Student: Which surface does this minibinder cover on ThiS, a thiamine biosynthesis protein from Burkholderiales?

The target is MSTHIQIFLDDQALSLPAPLSLADLLQAHQRAPESVATALNGMFVAREARAQTQLAHGDAVLLFKAIVGG

The starting binder is SRRRMRELIMLIRFLLNMVEKEGGVTRKTVLETGRQYARKMFGARAAIELMEIVRELLKDVPFGDSEKAAEEIREALEELEELDEEEEEED

Computed backbone of the complex, before any changes:
Amino acid sequence: MSTHIQIFLDDQALSLPAPLSLADLLQAHQRAPESVATALNGMFVAREARAQTQLAHGDAVLLFKAIVGG
Amino acid sequence: SRRRMRELIMLIRFLLNMVEKEGGVTRKTVLETGRQYARKMFGARAAIELMEIVRELLKDVPFGDSEKAAEEIREALEELEELDEEEEEED
């Protein structure tokens, strides 16, 4: 069961079972979706796109404290 | 072609996308998120240098009006991209 991918969450290397979306990663790390902004390989990923954004081996995810207007 | 210029372009593109898609972000939030991005992507020294430039580039951006702010940030990005292309041609 059993394919694992290695990704980087900020400065931590993690080995996690695939398939894995960005939304799954945030849920597994107990991050409220509204509390963070995210980048995948240097590119902004909107909250609404996270569930459709699949992570691959070697991906780098950055988290930032986000303040949502409105 | 300078590595710092390309890092600045990446940083400004990230901030533009954030302003466009999150809406209603304050100047303080944009600058703090930019600092976090630059530090994590390029390291602390680069973050210091890049954020001095970003603060100056965005100092007159009207973050209270998200559409106008996005337009002004996009114009700055386009100018940076043109400068980067010119340096490539000179090399």

Tutor: Two binder helices lie across a largely hydrophobic patch: the target's strand residues A39, L62 and F64 and loop residues G42 and F44, with D10 nearby. Every structure and binding effect here is computed, not measured.

Student: What about the binder mutations K40→I/M41→F? K40 forms a salt bridge with target D10, hydrogen-bonds to L63's backbone and packs against L62 and F64. M41 touches target G42 and L62.

Tutor: Computed binding goes down sharply, and no reliable pose emerges. Isoleucine cannot make lysine's polar contacts, though the bulkier phenylalanine may also matter.

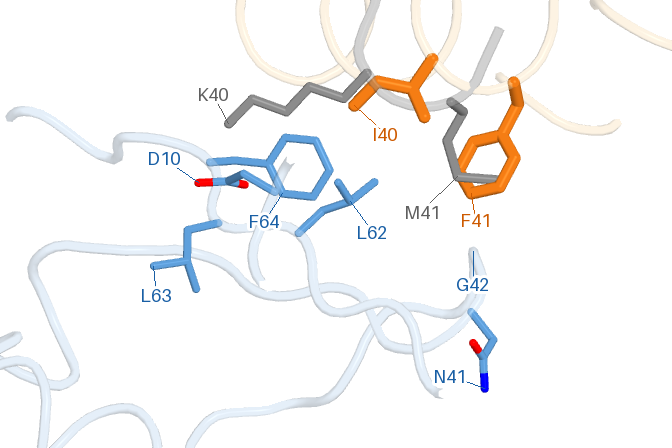
K40→I/M41→F near target D10, G42 and L62, with old side chains gray, new ones orange and target residues blue. Throughout, dashed lines are the polar contacts of just the one model drawn; some don't hold up in repeat predictions, and the text doesn't count them.

Student: And F14→Y/K21→I/K40→M? F14 contacts target A39, F44 and F64, K21 lies against F44, and K40 pairs with D10.

Tutor: This candidate ranks far worse, with its placement uncertain. Losing K40's charge or pushing a hydroxyl into a nonpolar patch could each be costly.

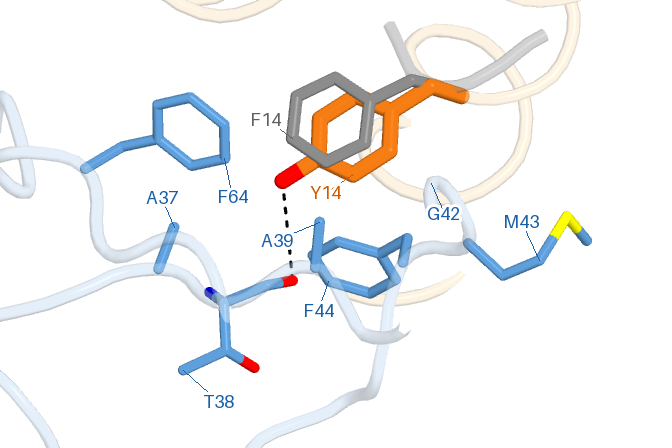
F14→Y beside target A39, F44 and F64.

Student: Y37 hydrogen-bonds to the target's G42 backbone and rests on G42 and F64. What does Y37→E do?

Tutor: It scores far below the start and has no dependable pose. Glutamate probably suits this spot poorly, offering a charge in place of both ring and hydroxyl.

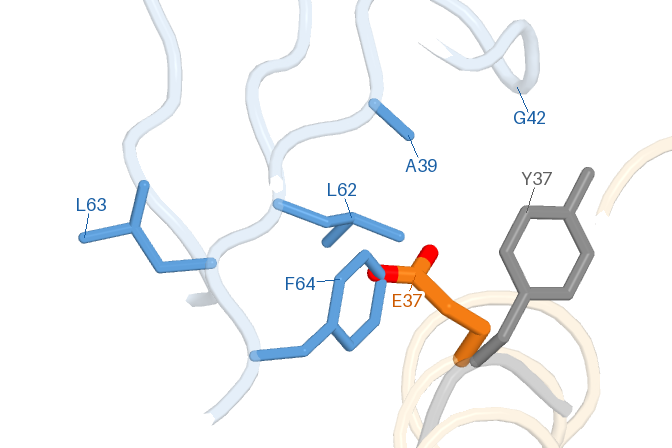
Y37→E overlaid on the earlier pose, near target G42 and F64.

Student: How about F14→L/G23→T/K40→L? F14 touches both target phenylalanines, K40 reaches D10, and loop residue G23 has no steady contact.

Tutor: It is inferior by the score, and its docking is unclear. A lost ring, a lost salt bridge or a stiffer loop might be responsible.

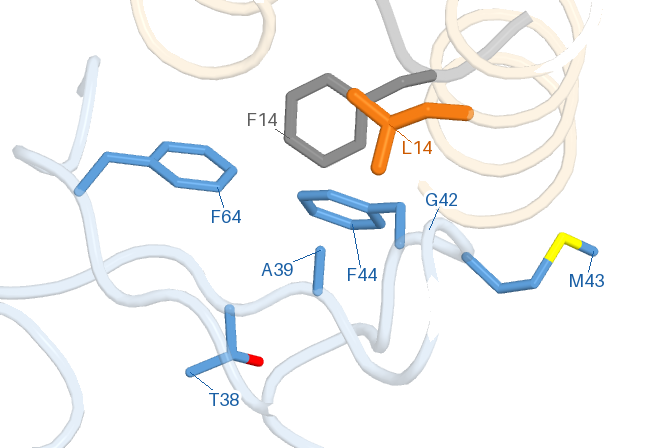
F14→L near target A39, F44 and F64.

Student: Q36 packs against target F64. What happens with Q36→R?

Tutor: It ranks worse, without a trustworthy pose. A positive charge near target K65 might be unwelcome, but that is conjecture.

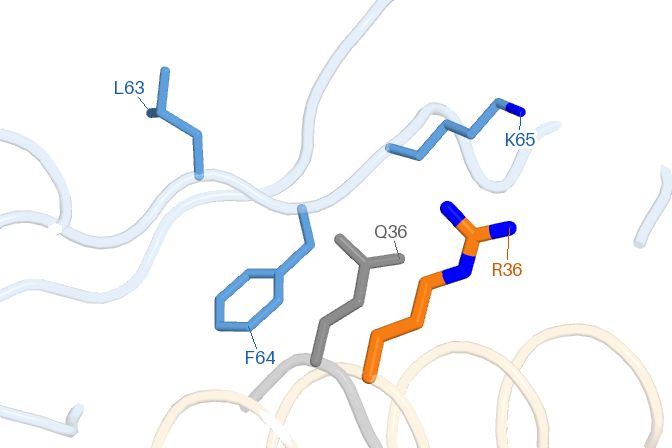
Q36→R beside target L63, F64 and K65.

Student: And G24→L/Y37→T? Loop residue G24 makes no stable contact, while Y37 meets target G42 and F64.

Tutor: Computed binding goes down steeply, leaving the placement unresolved. Threonine is probably too short to replace tyrosine, although the loop mutation may contribute.

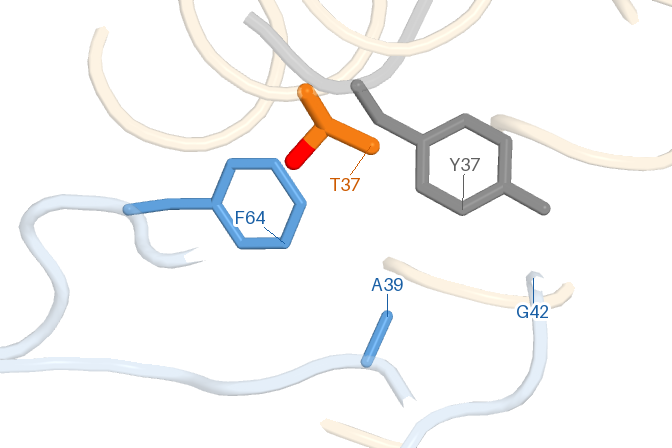
Y37→T near target A39, G42 and F64.

Student: T33 also leans on target F64. How does T33→V fare?

Tutor: It scores far above the start and becomes the running best. V33 still touches F64, while binder E22 gains packing and a hydrogen bond with target R47's backbone, and binder T29 meets target A66. Valine swaps a hydroxyl for a methyl at similar size, which likely suits the aromatic neighbor.

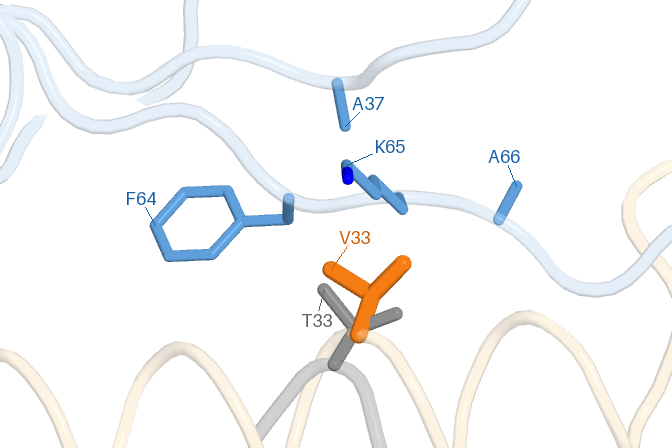
T33→V beside target F64 and A66.

Student: With V33 in place, what about F14→L/Q36→I? F14 now contacts target T38, A39, M43, F44 and F64. Q36 touches F64 and hydrogen-bonds to K65's backbone.

Tutor: That ranks far worse than the running best, with no convincing pose. Leucine probably covers less of the patch, and isoleucine's side chain cannot hydrogen-bond.

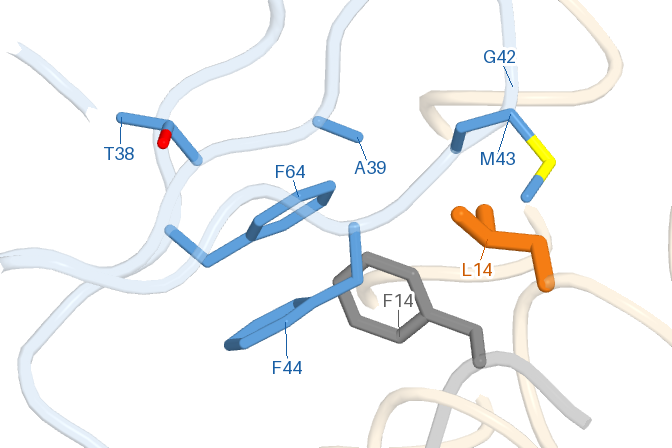
F14→L among target T38, A39, M43, F44 and F64.

Student: And E22→W/T29→Q? E22 packs on target F44 and R47, adding a salt bridge and a hydrogen bond to R47. T29 touches target A66 and bonds to I67's backbone.

Tutor: The pair is inferior by the score. W22 lies against target V36, A37, R47 and A66, while Q29 only grazes A66 and V68. The new packing apparently fails to repay the lost polar contacts.

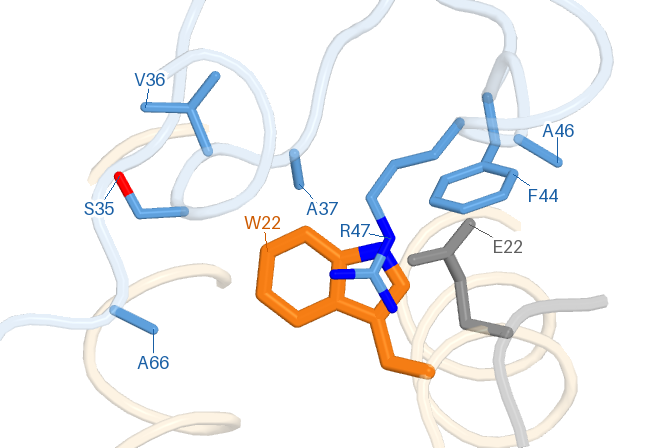
E22→W near target V36, A37, R47 and A66.

Student: What of M18→L/E22→D? Both old residues touch target F44, and E22 also holds R47.

Tutor: Computed binding goes up, making this the running best. L18 and D22 keep F44, and D22 hydrogen-bonds with R47 through backbone atoms, though no salt bridge appears in this model. The shorter side chains may fit more snugly, but neither can be credited alone.

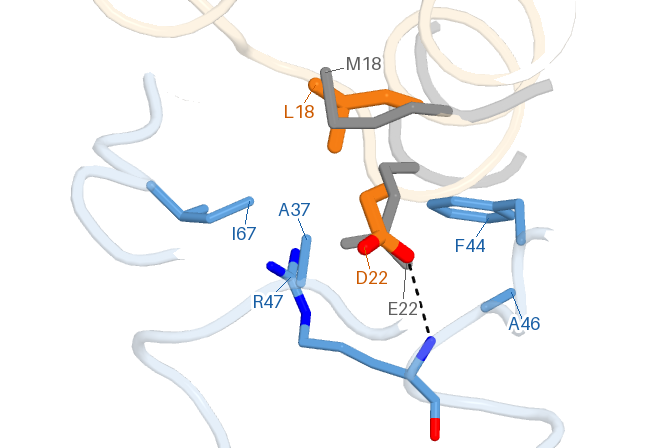
M18→L/E22→D beside target F44 and R47.

Student: Consider F14→V/V33→M/K40→H. All three old residues touch target F64, and K40 also bridges to D10.

Tutor: It scores far below the running best, with no settled pose. Valine is small, methionine long, and histidine short and mostly neutral, so any could disturb the fit.

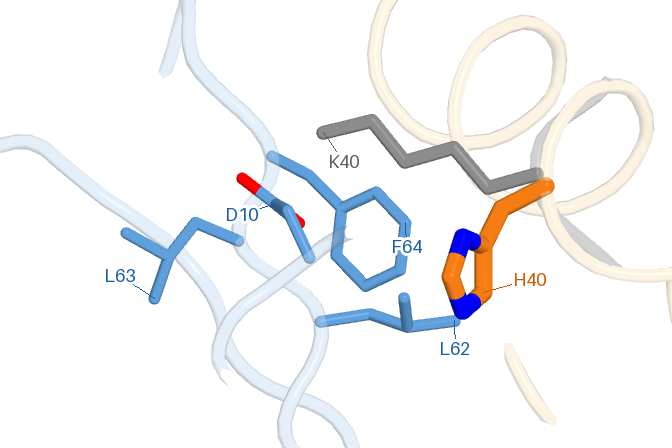
K40→H overlaid on the earlier pose, near target D10, L62, L63 and F64.

Student: K21 rests on target F44 and A46. What does K21→F do?

Tutor: It ranks about level, so K21 stays. F21 keeps F44 but loses A46, suggesting that a ring adds little over lysine's hydrocarbon stem.

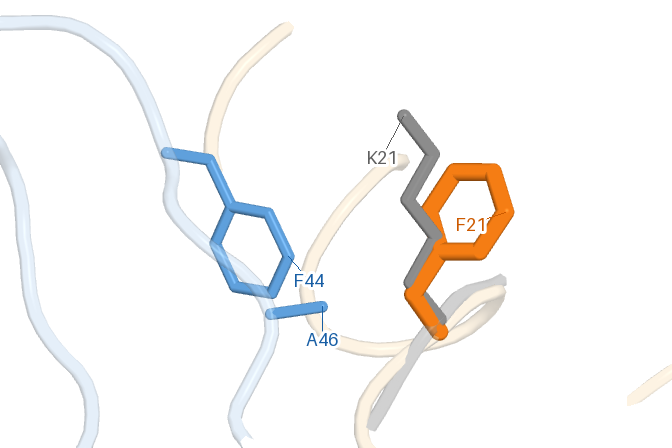
K21→F beside target F44 and A46.

Student: And Y37→F? Here the tyrosine bonds to the target's G42 backbone and packs against F64.

Tutor: It is far inferior by the score. F37 touches G42 and F64, but the hydrogen bond is gone, and binder F14 loses target T38. Since only the hydroxyl is removed, that bond probably matters greatly.

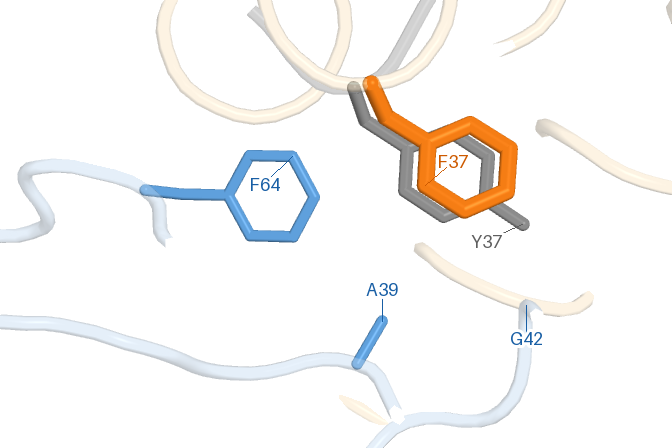
Y37→F near target A39, G42 and F64.

Student: What about N17→G/T29→E/E52→P? N17 touches target F44, T29 packs and hydrogen-bonds with target A66, and E52, in the third helix, has no steady contact.

Tutor: This candidate ranks better, and all three mutations join the running best. G17 hardly reaches F44, E29 keeps only the packing on A66, and P52 makes no lasting contact. Binder V33 gains A66, but the contacts don't clearly explain the improvement.

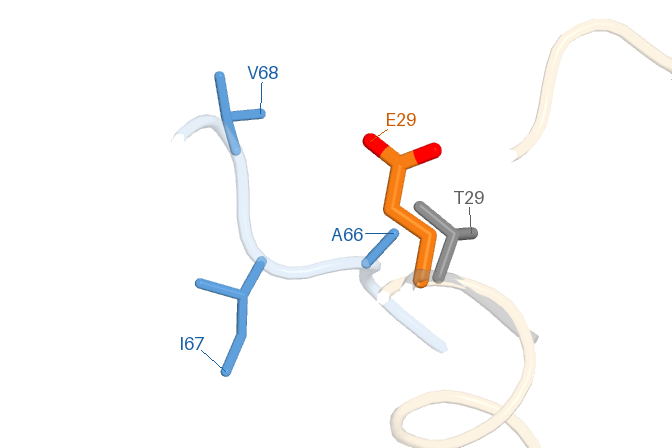
T29→E near target A66, I67 and V68.

Student: And D22→E/Y37→H? D22 touches target F44 and now has a salt bridge with R47 alongside its hydrogen bonds. Y37 holds the target's G42 backbone.

Tutor: Computed binding goes down a long way, and the pose is uncertain. Glutamate was tolerated at 22 earlier, so suspicion falls on histidine, which lacks tyrosine's reach.

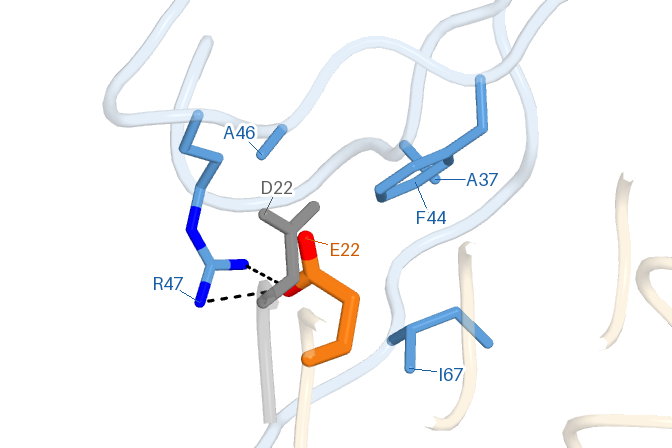
D22→E beside target F44 and R47.

Student: How about G17→W/K21→Q/K28→L? G17 just brushes target F44, K21 touches F44 and A46, and K28 has no regular partner.

Tutor: It ranks far worse. W17 and Q21 pack on F44, Q21 also touches R47 and bonds to its backbone, and L28 remains free. However, binder D22 loses its packing on both and a hydrogen bond to R47, so the newcomers may displace it.

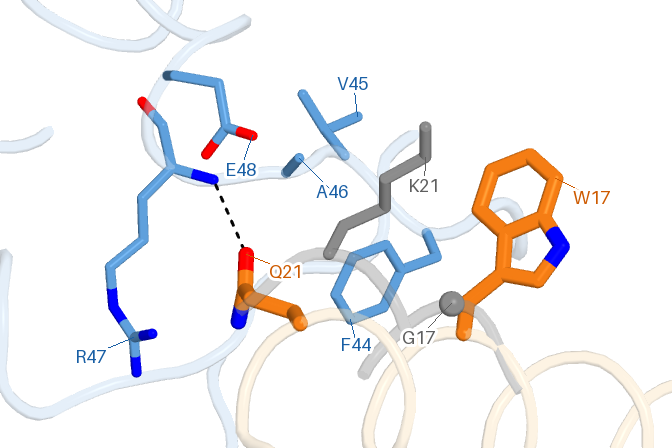
G17→W/K21→Q near target F44, A46 and R47.

Student: And G17→W/K40→W? G17 skims target F44, while K40 engages D10, L62, L63 and F64.

Tutor: That scores far below the running best and yields no credible pose. Two large rings may crowd the interface, and tryptophan cannot pair with D10's charge.

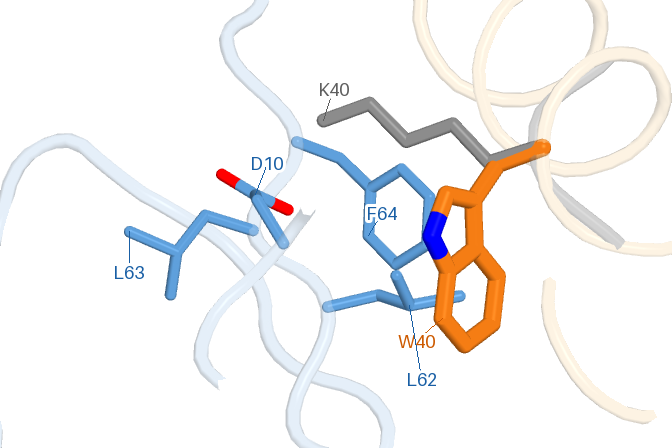
K40→W overlaid on the earlier pose, near target D10, L62 and F64.

Student: What does L18→K/K21→P/E32→A do? L18 touches target F44, K21 touches F44 and A46, and E32 grazes target K65.

Tutor: By the score it is far inferior. K18 still meets F44, P21 scarcely does, and A32 has no steady contact. Binder F14 loses target T38, and D22 loses F44 and a hydrogen bond to R47. Proline may distort the first helix, and lysine brings charge to a nonpolar spot.

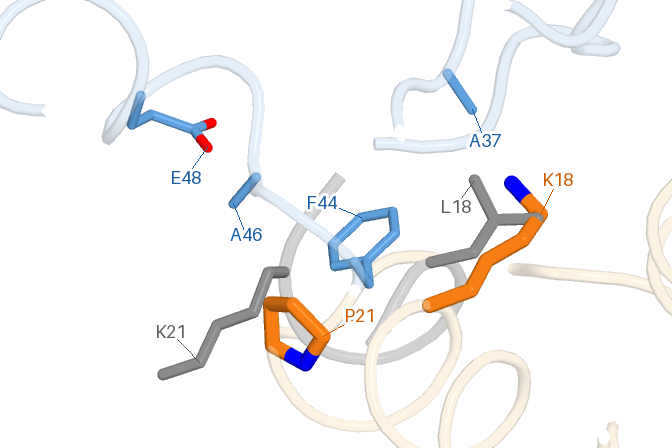
L18→K/K21→P near target F44 and A46.

Student: Which design comes out on top?

Tutor: The one carrying N17→G/M18→L/E22→D/T29→E/T33→V/E52→P, which ranks far better than the start and has a confidently predicted interface.

Its sequence is SRRRMRELIMLIRFLLGLVEKDGGVTRKEVLEVGRQYARKMFGARAAIELMPIVRELLKDVPFGDSEKAAEEIREALEELEELDEEEEEED

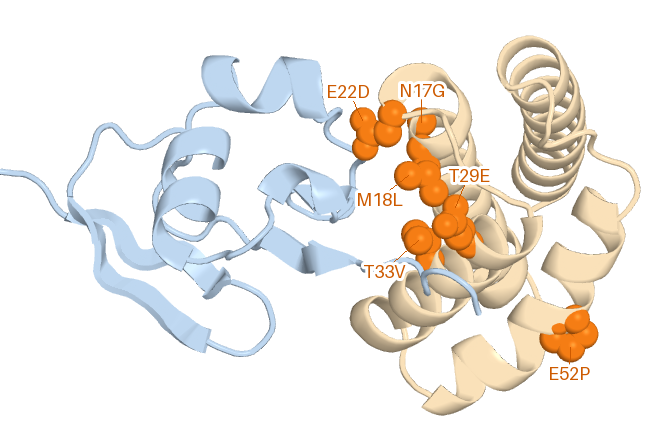
The final complex, with the target pale blue, the binder pale orange and mutated side chains as orange spheres.

Student: So what does this target want from a binder?

Tutor: The predictions favor nonpolar cover for its F44 and F64, supplied by binder F14, L18 and V33, with valine clearly preferred to threonine at 33. Around that they favor well-placed polar groups: binder Y37's hydroxyl for the target's G42 backbone, Q36 for its K65 backbone, D22 for its R47, and K40 for its D10 and L63. The case is strongest for V33 and Y37, since F14, D22 and K40 were only changed alongside other residues.

They disfavor removing Y37's hydroxyl or putting arginine at 36. More tentatively, avoid shrinking F14, losing K40's charge, or placing tryptophan at 17 or 22 or proline at 21.